Nanobody substitutions against an antibiotic biosynthesis monooxygenase

The target is an antibiotic biosynthesis monooxygenase from Bacteroidota: MHIYITAIIKSKPVHQEEVYSVLQNMVRETRKEQACLLYDLHQDLKDKNQFIFYEIWENEEGLYLHNQQNYIKEFGYIVSEKLQETPQIYLTRKMPYN

The starting nanobody, numbered sequentially along its chain: EVQLVESGGGVVQPGGSLRLSCAASGFTFRYYVMEWVRQAPGKGPEWVSSIGANGGTKLYADSVKGRFTISRDNSKNTLYLQMNSLRPEDTALYYCARGILSALFLGPGNFDYSSQGTLVTVSS

All structures and outcomes here are computed predictions, and none has been checked by experiment.

Mutant 1. What does L104F do in CDR3, the nanobody's third binding loop? Prediction: binding is essentially unchanged. Leucine rests against target N67 and I72, whereas phenylalanine reaches M26, F75 and I89, and binder I100 loses target I89. The gains and losses may cancel, and the starting sequence remains the working design.

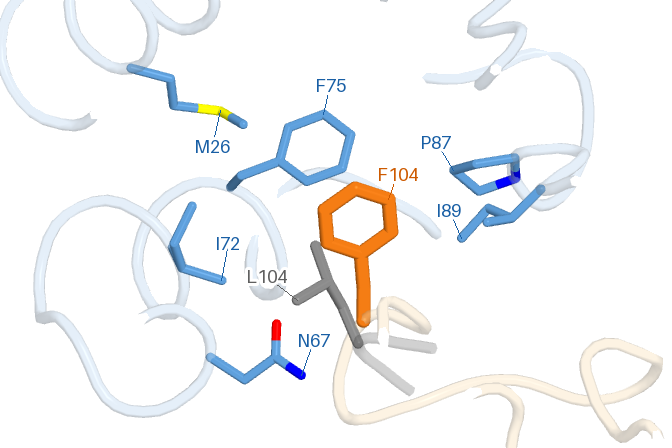
L104F near target M26, N67, I72, F75, P87 and I89, with the old side chain gray, the new one orange and target residues blue. Each close-up shows one of several predicted models, with close polar atoms joined by dashes; the discussion ignores those that don't recur across predictions.

Mutant 2. How does R30F, in CDR1, fare? Prediction: it is a poorer predicted binder and is set aside. Arginine only grazes target Y64, and with phenylalanine the nanobody cannot be placed reliably. So faint an original contact does little to explain the decline.

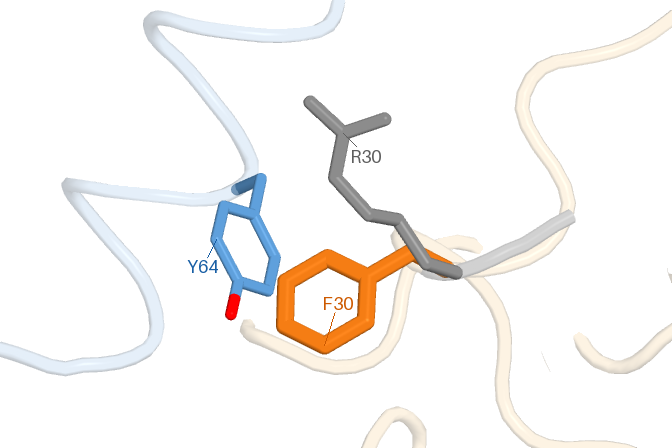
R30F laid onto the earlier design's pose, beside target Y64.

Mutant 3. What about N54D, which puts a negative charge in CDR2? Prediction: the effect is positive, and D54 enters the working design. Neither asparagine nor aspartate touches the target consistently, and binder L104 loses its contact with target N67. The contacts leave this gain unexplained.

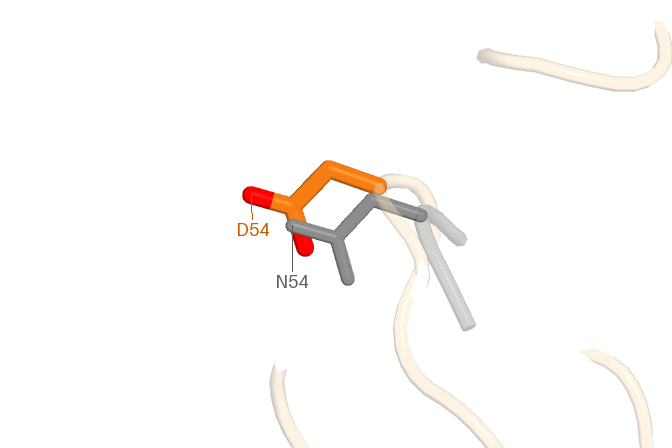
N54D, with no target residue close enough to be drawn.

Mutant 4. What happens with R30T+L104Y+F105R? Prediction: binding is improved, and all three substitutions are kept. Leucine 104, by now resting only on target F75, gives way to a tyrosine that lies against target A7, I9, M26, F53, E55, F75, P87 and I89 and hydrogen-bonds to Y39 and E55. A ring tipped with a hydroxyl suits such a greasy pocket with polar partners.

Binder A103 also gains target I72 and a backbone hydrogen bond to N67, while binder L106 gains target F75. The new T30 and R105 merely brush target Y64 and I89, respectively. Tyrosine is a plausible contributor, but this mutant does not isolate it.

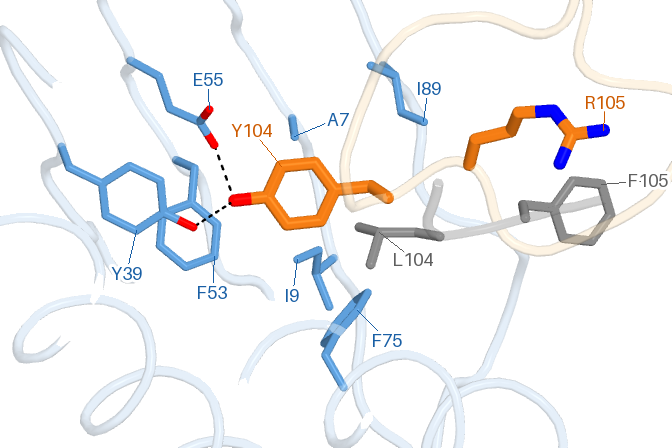
L104Y and F105R with target A7, I9, Y39, F53, E55, F75 and I89.

Mutant 5. What does removing a side chain through R105G do? Prediction: the substitution is computed to be unfavorable, so R105 stays. Both residues only skim target I89, but neighboring binder L106 leaves target F75 and P87 for N67, and binder A53 gains target Y64. Glycine's flexibility may let this version of the loop settle less well.

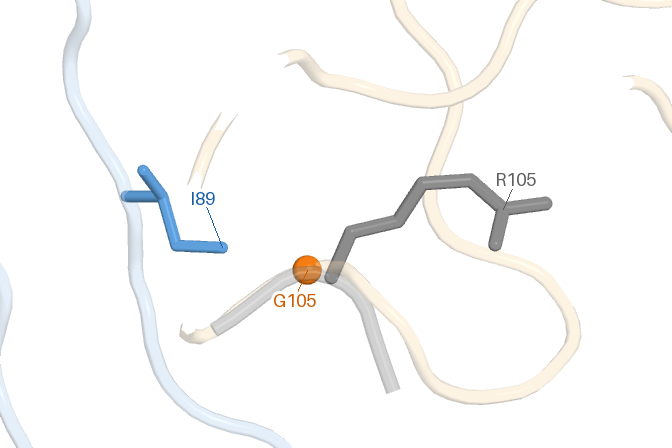
R105G beside target I89.

Mutant 6. And adding a side chain through G107I? Prediction: binding is sharply reduced. Glycine has no lasting contact, while isoleucine meets target T86, and binder I100 gains target I89. However, binder Y104 loses target M26 and its hydrogen bond to Y39, and binder A103 loses target I72. In this loop, the added bulk appears to disturb the tyrosine's fit.

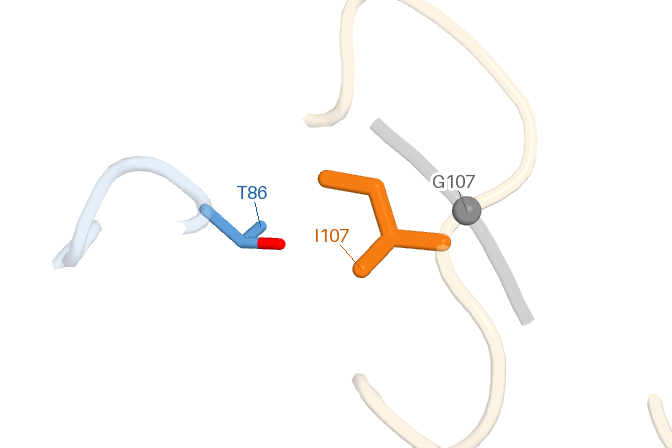
G107I beside target T86.

Mutant 7. How does Y31N+R105V+L106W compare? Prediction: it is a far poorer predicted binder, with no dependable model of the complex. The substitutions remove Y31, which lies along target E60, E61 and Y64, and enlarge L106, which sits on target F75 and P87. Lost packing or crowding could be responsible, and a role for valine cannot be excluded.

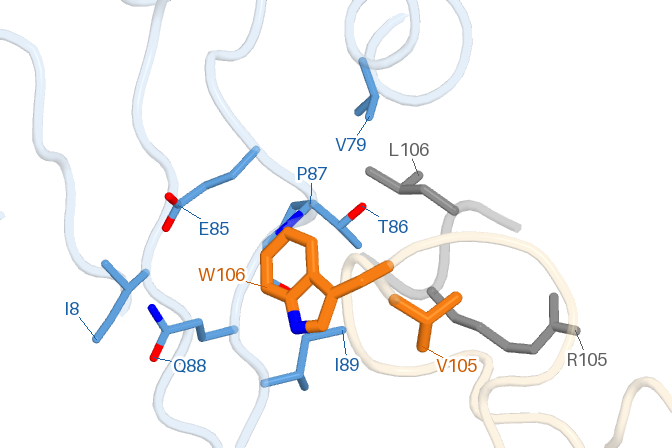
L106W and R105V laid onto the earlier pose, near target V79, T86, P87 and I89.

Mutant 8. What comes of pairing Y104L+G107I? Prediction: the effect is strongly negative. Leucine keeps target F75, P87 and I89 but gives up the rest of the pocket and tyrosine's hydrogen bonds, while isoleucine meets target T86 and P87. The nanobody shifts, bringing its A53 to target Y64 and its R105 to target K73. Binder A103 and L106 lose packing, which may add to the cost.

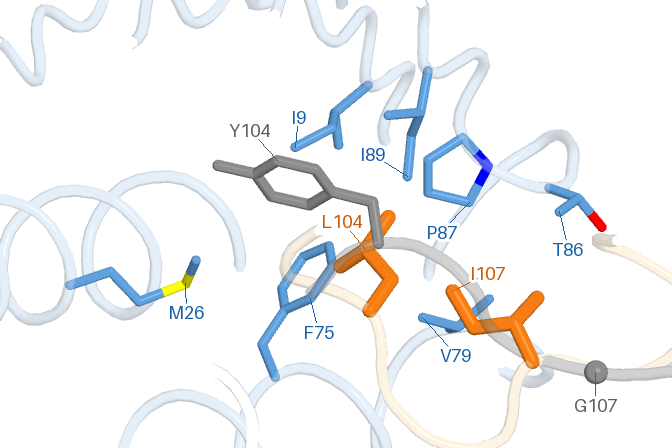
Y104L and G107I with target I9, M26, F75, V79, T86, P87 and I89.

Mutant 9. Where does Y31F+L101N+Y104M lead? Prediction: binding is greatly reduced, and the bound arrangement is uncertain. Polar asparagine replaces a leucine that leans on target E60 and L63, methionine cannot reproduce tyrosine's hydrogen bonds to target Y39 and E55, and binder position 31 loses its hydroxyl. Any of these could contribute.

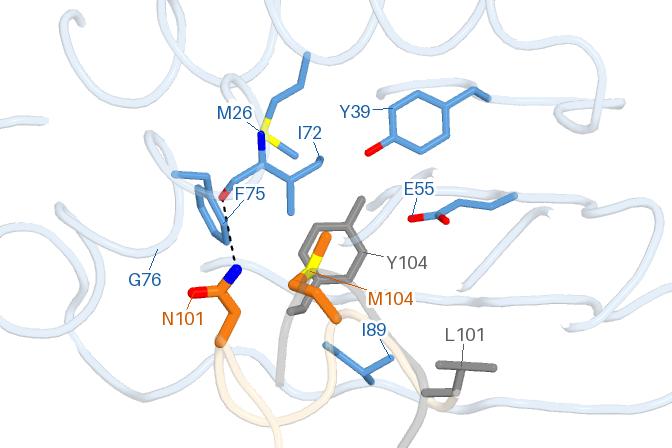
Y104M and L101N with target M26, Y39, E55, I72, F75 and I89.

Mutant 10. What is the effect of S102Y+Y104F+N110Y, all in CDR3? Prediction: the set is computed to be highly unfavorable. Binder Y102 keeps serine's contact with target I89, adds I5 and E55, and takes over the hydrogen bonds to Y39 and E55. Binder F104 holds only target F75, P87 and I89, while binder Y110 meets target T86 and bonds to the P87 backbone.

The nanobody moves, its I100 losing target L91 and its A103 losing target N67 and I72. Reaching the same polar partners from another position apparently cannot make up for the disruption.

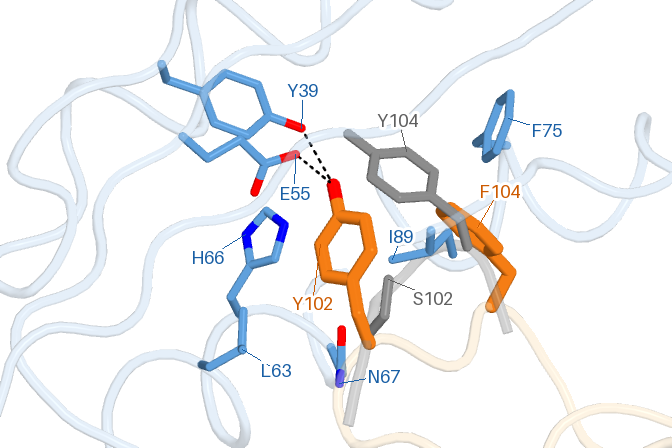
Y104F and S102Y, with the old binder laid onto the new pose, near target Y39, E55, N67, F75 and I89.

Mutant 11. How does the pair Y104L+R105G perform? Prediction: it is a much poorer predicted binder. Leucine retains target I9, F53, F75, P87 and I89 without tyrosine's hydrogen bonds. Glycine's backbone bonds to target N67, and binder L101 gains target Y64, but binder I100, A103 and L106 lose target L91, I72 and F75, respectively. The losses seem to dominate.

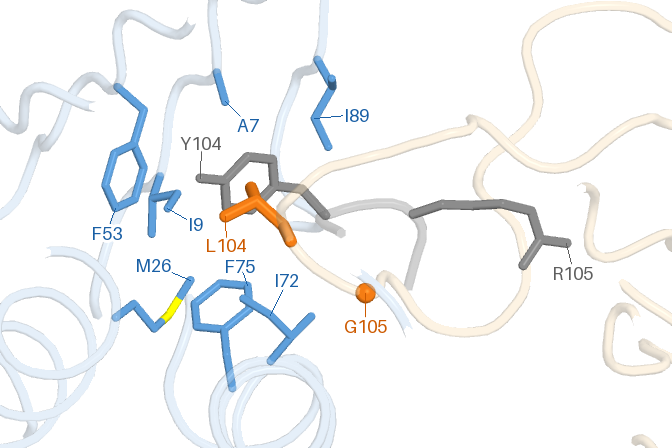
Y104L and R105G with target A7, I9, M26, F53, I72, F75 and I89.

Mutant 12. What about T30R+Y104L? Prediction: binding is reduced, leaving mutant 4 as the working design. Either residue at binder position 30 only grazes target Y64, which binder A53 now contacts. Leucine keeps target I9, F75, P87 and I89, but the missing hydrogen bonds and emptier pocket are a likely cost.

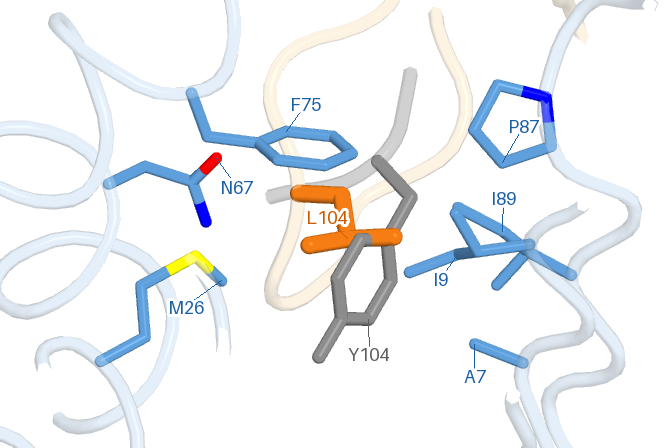
Y104L with target A7, I9, M26, N67, F75, P87 and I89.

Mutant 13. What does Y104L+R105G+G107I give? Prediction: this is a better predicted binder, and it becomes the working design. Binder L104 touches target I9, F75, P87 and I89, and binder I107 covers F75 and P87 as binder L106 leaves F75. The backbones of binder S102 and G105 hydrogen-bond to target N67, replacing the bond from binder A103, which trades target I72 for W57. Binder A53 gains target Y64.

Mutants 8 and 11 each lack just one of these substitutions and fare far worse. Glycine may allow a loop shape in which leucine and isoleucine share the hydrophobic surface.

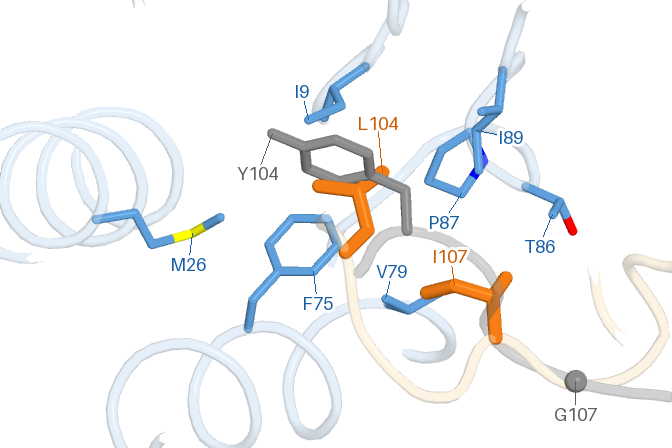
Y104L and G107I among target I9, M26, F75, V79, T86, P87 and I89.

Mutant 14. How does this loop respond to S102Y+G105F+I107V? Prediction: the effect is heavily negative. Binder Y102 adds target I5 and a hydrogen bond to E55. Binder F105 reaches target K73 and Y77 but lacks glycine's bond to N67, and valine leaves target F75 and P87 for T86. Binder A103 also loses target W57 and H66, suggesting that the loop's previous fit is undone.

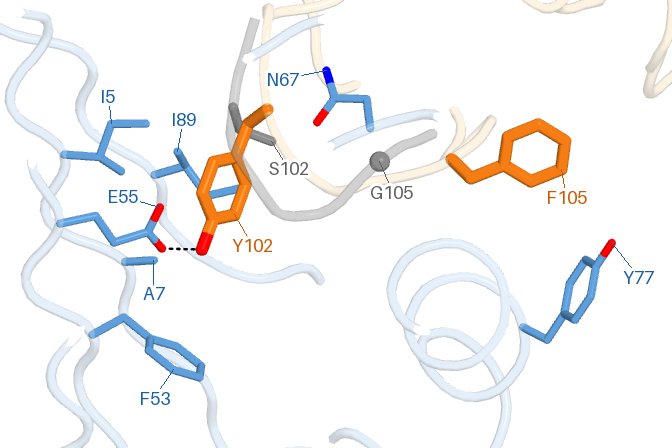
S102Y and G105F with target I5, A7, F53, E55, N67, Y77 and I89.

Mutant 15. What follows from T30R+N110V? Prediction: the pair is computed to be favorable and is carried forward. Arginine, like threonine, just brushes target Y64. Valine lightly touches target T86 and I89, where asparagine also skims P87. These marginal contacts neither explain the gain nor show which substitution supplies it.

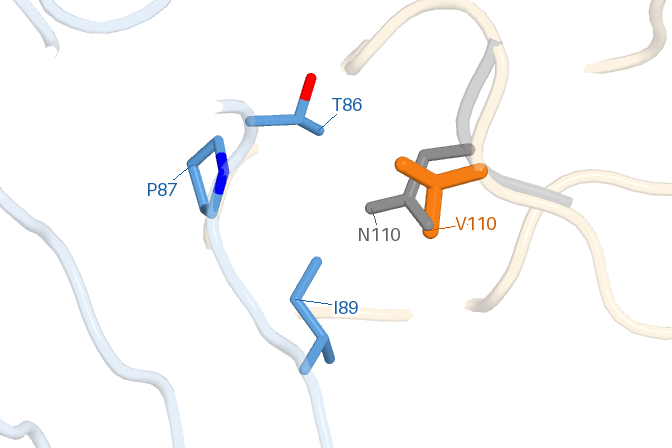
N110V near target T86, P87 and I89.

Mutant 16. What happens with R30K+A103F+G105F? Prediction: binding is severely reduced, and no trustworthy placement emerges. In the working design, binder A103 nestles against target W57 and H66, bonding to H66 through its backbone, and binder G105 bonds to target N67. Bulky rings may not fit these close approaches, though their effects cannot be separated from lysine's.

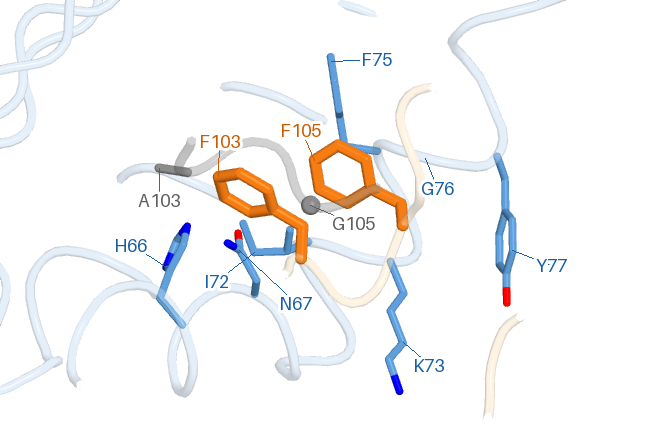
A103F and G105F laid onto the earlier pose, near target H66, N67, I72, K73, F75 and Y77.

The best design overall is mutant 15, a far better predicted binder than the start. With R30 and L104 restored, its net substitutions are N54D+F105G+G107I+N110V.

Its sequence: EVQLVESGGGVVQPGGSLRLSCAASGFTFRYYVMEWVRQAPGKGPEWVSSIGADGGTKLYADSVKGRFTISRDNSKNTLYLQMNSLRPEDTALYYCARGILSALGLIPGVFDYSSQGTLVTVSS

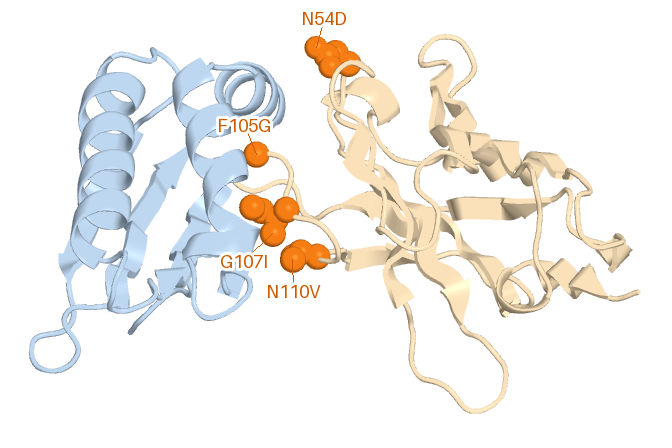
The final complex, with the target pale blue, the binder pale orange and side chains that differ from the start as orange spheres.

For this target, the predictions favor an interface carried largely by CDR3. Aliphatic binder residues cover hydrophobic surface: I100 on target L91, L104 on target I9, F75, P87 and I89, and I107 on target F75. Small residues at binder positions 102, 103 and 105 appear to let the backbone hydrogen-bond to target H66 and N67. Along the same target helix, from E60 to Y64, binder Y31, Y32, A53 and L101 supply aromatic and aliphatic packing, with Y32 also bonding to target E60. Binder D54 and V110 belong to the favored sequence without a clear structural explanation.

The predictions also favor treating binder positions 104, 105 and 107 as a unit. Tyrosine at 104 does well alongside R105 and G107, while leucine does better when G105 and I107 are both present. They argue against partial moves between these arrangements, and against phenylalanine at binder position 30. Combinations that put aromatic rings into binder positions 102, 103 or 105, or replace Y31 or L101, are also disfavored, although none of those substitutions is examined alone.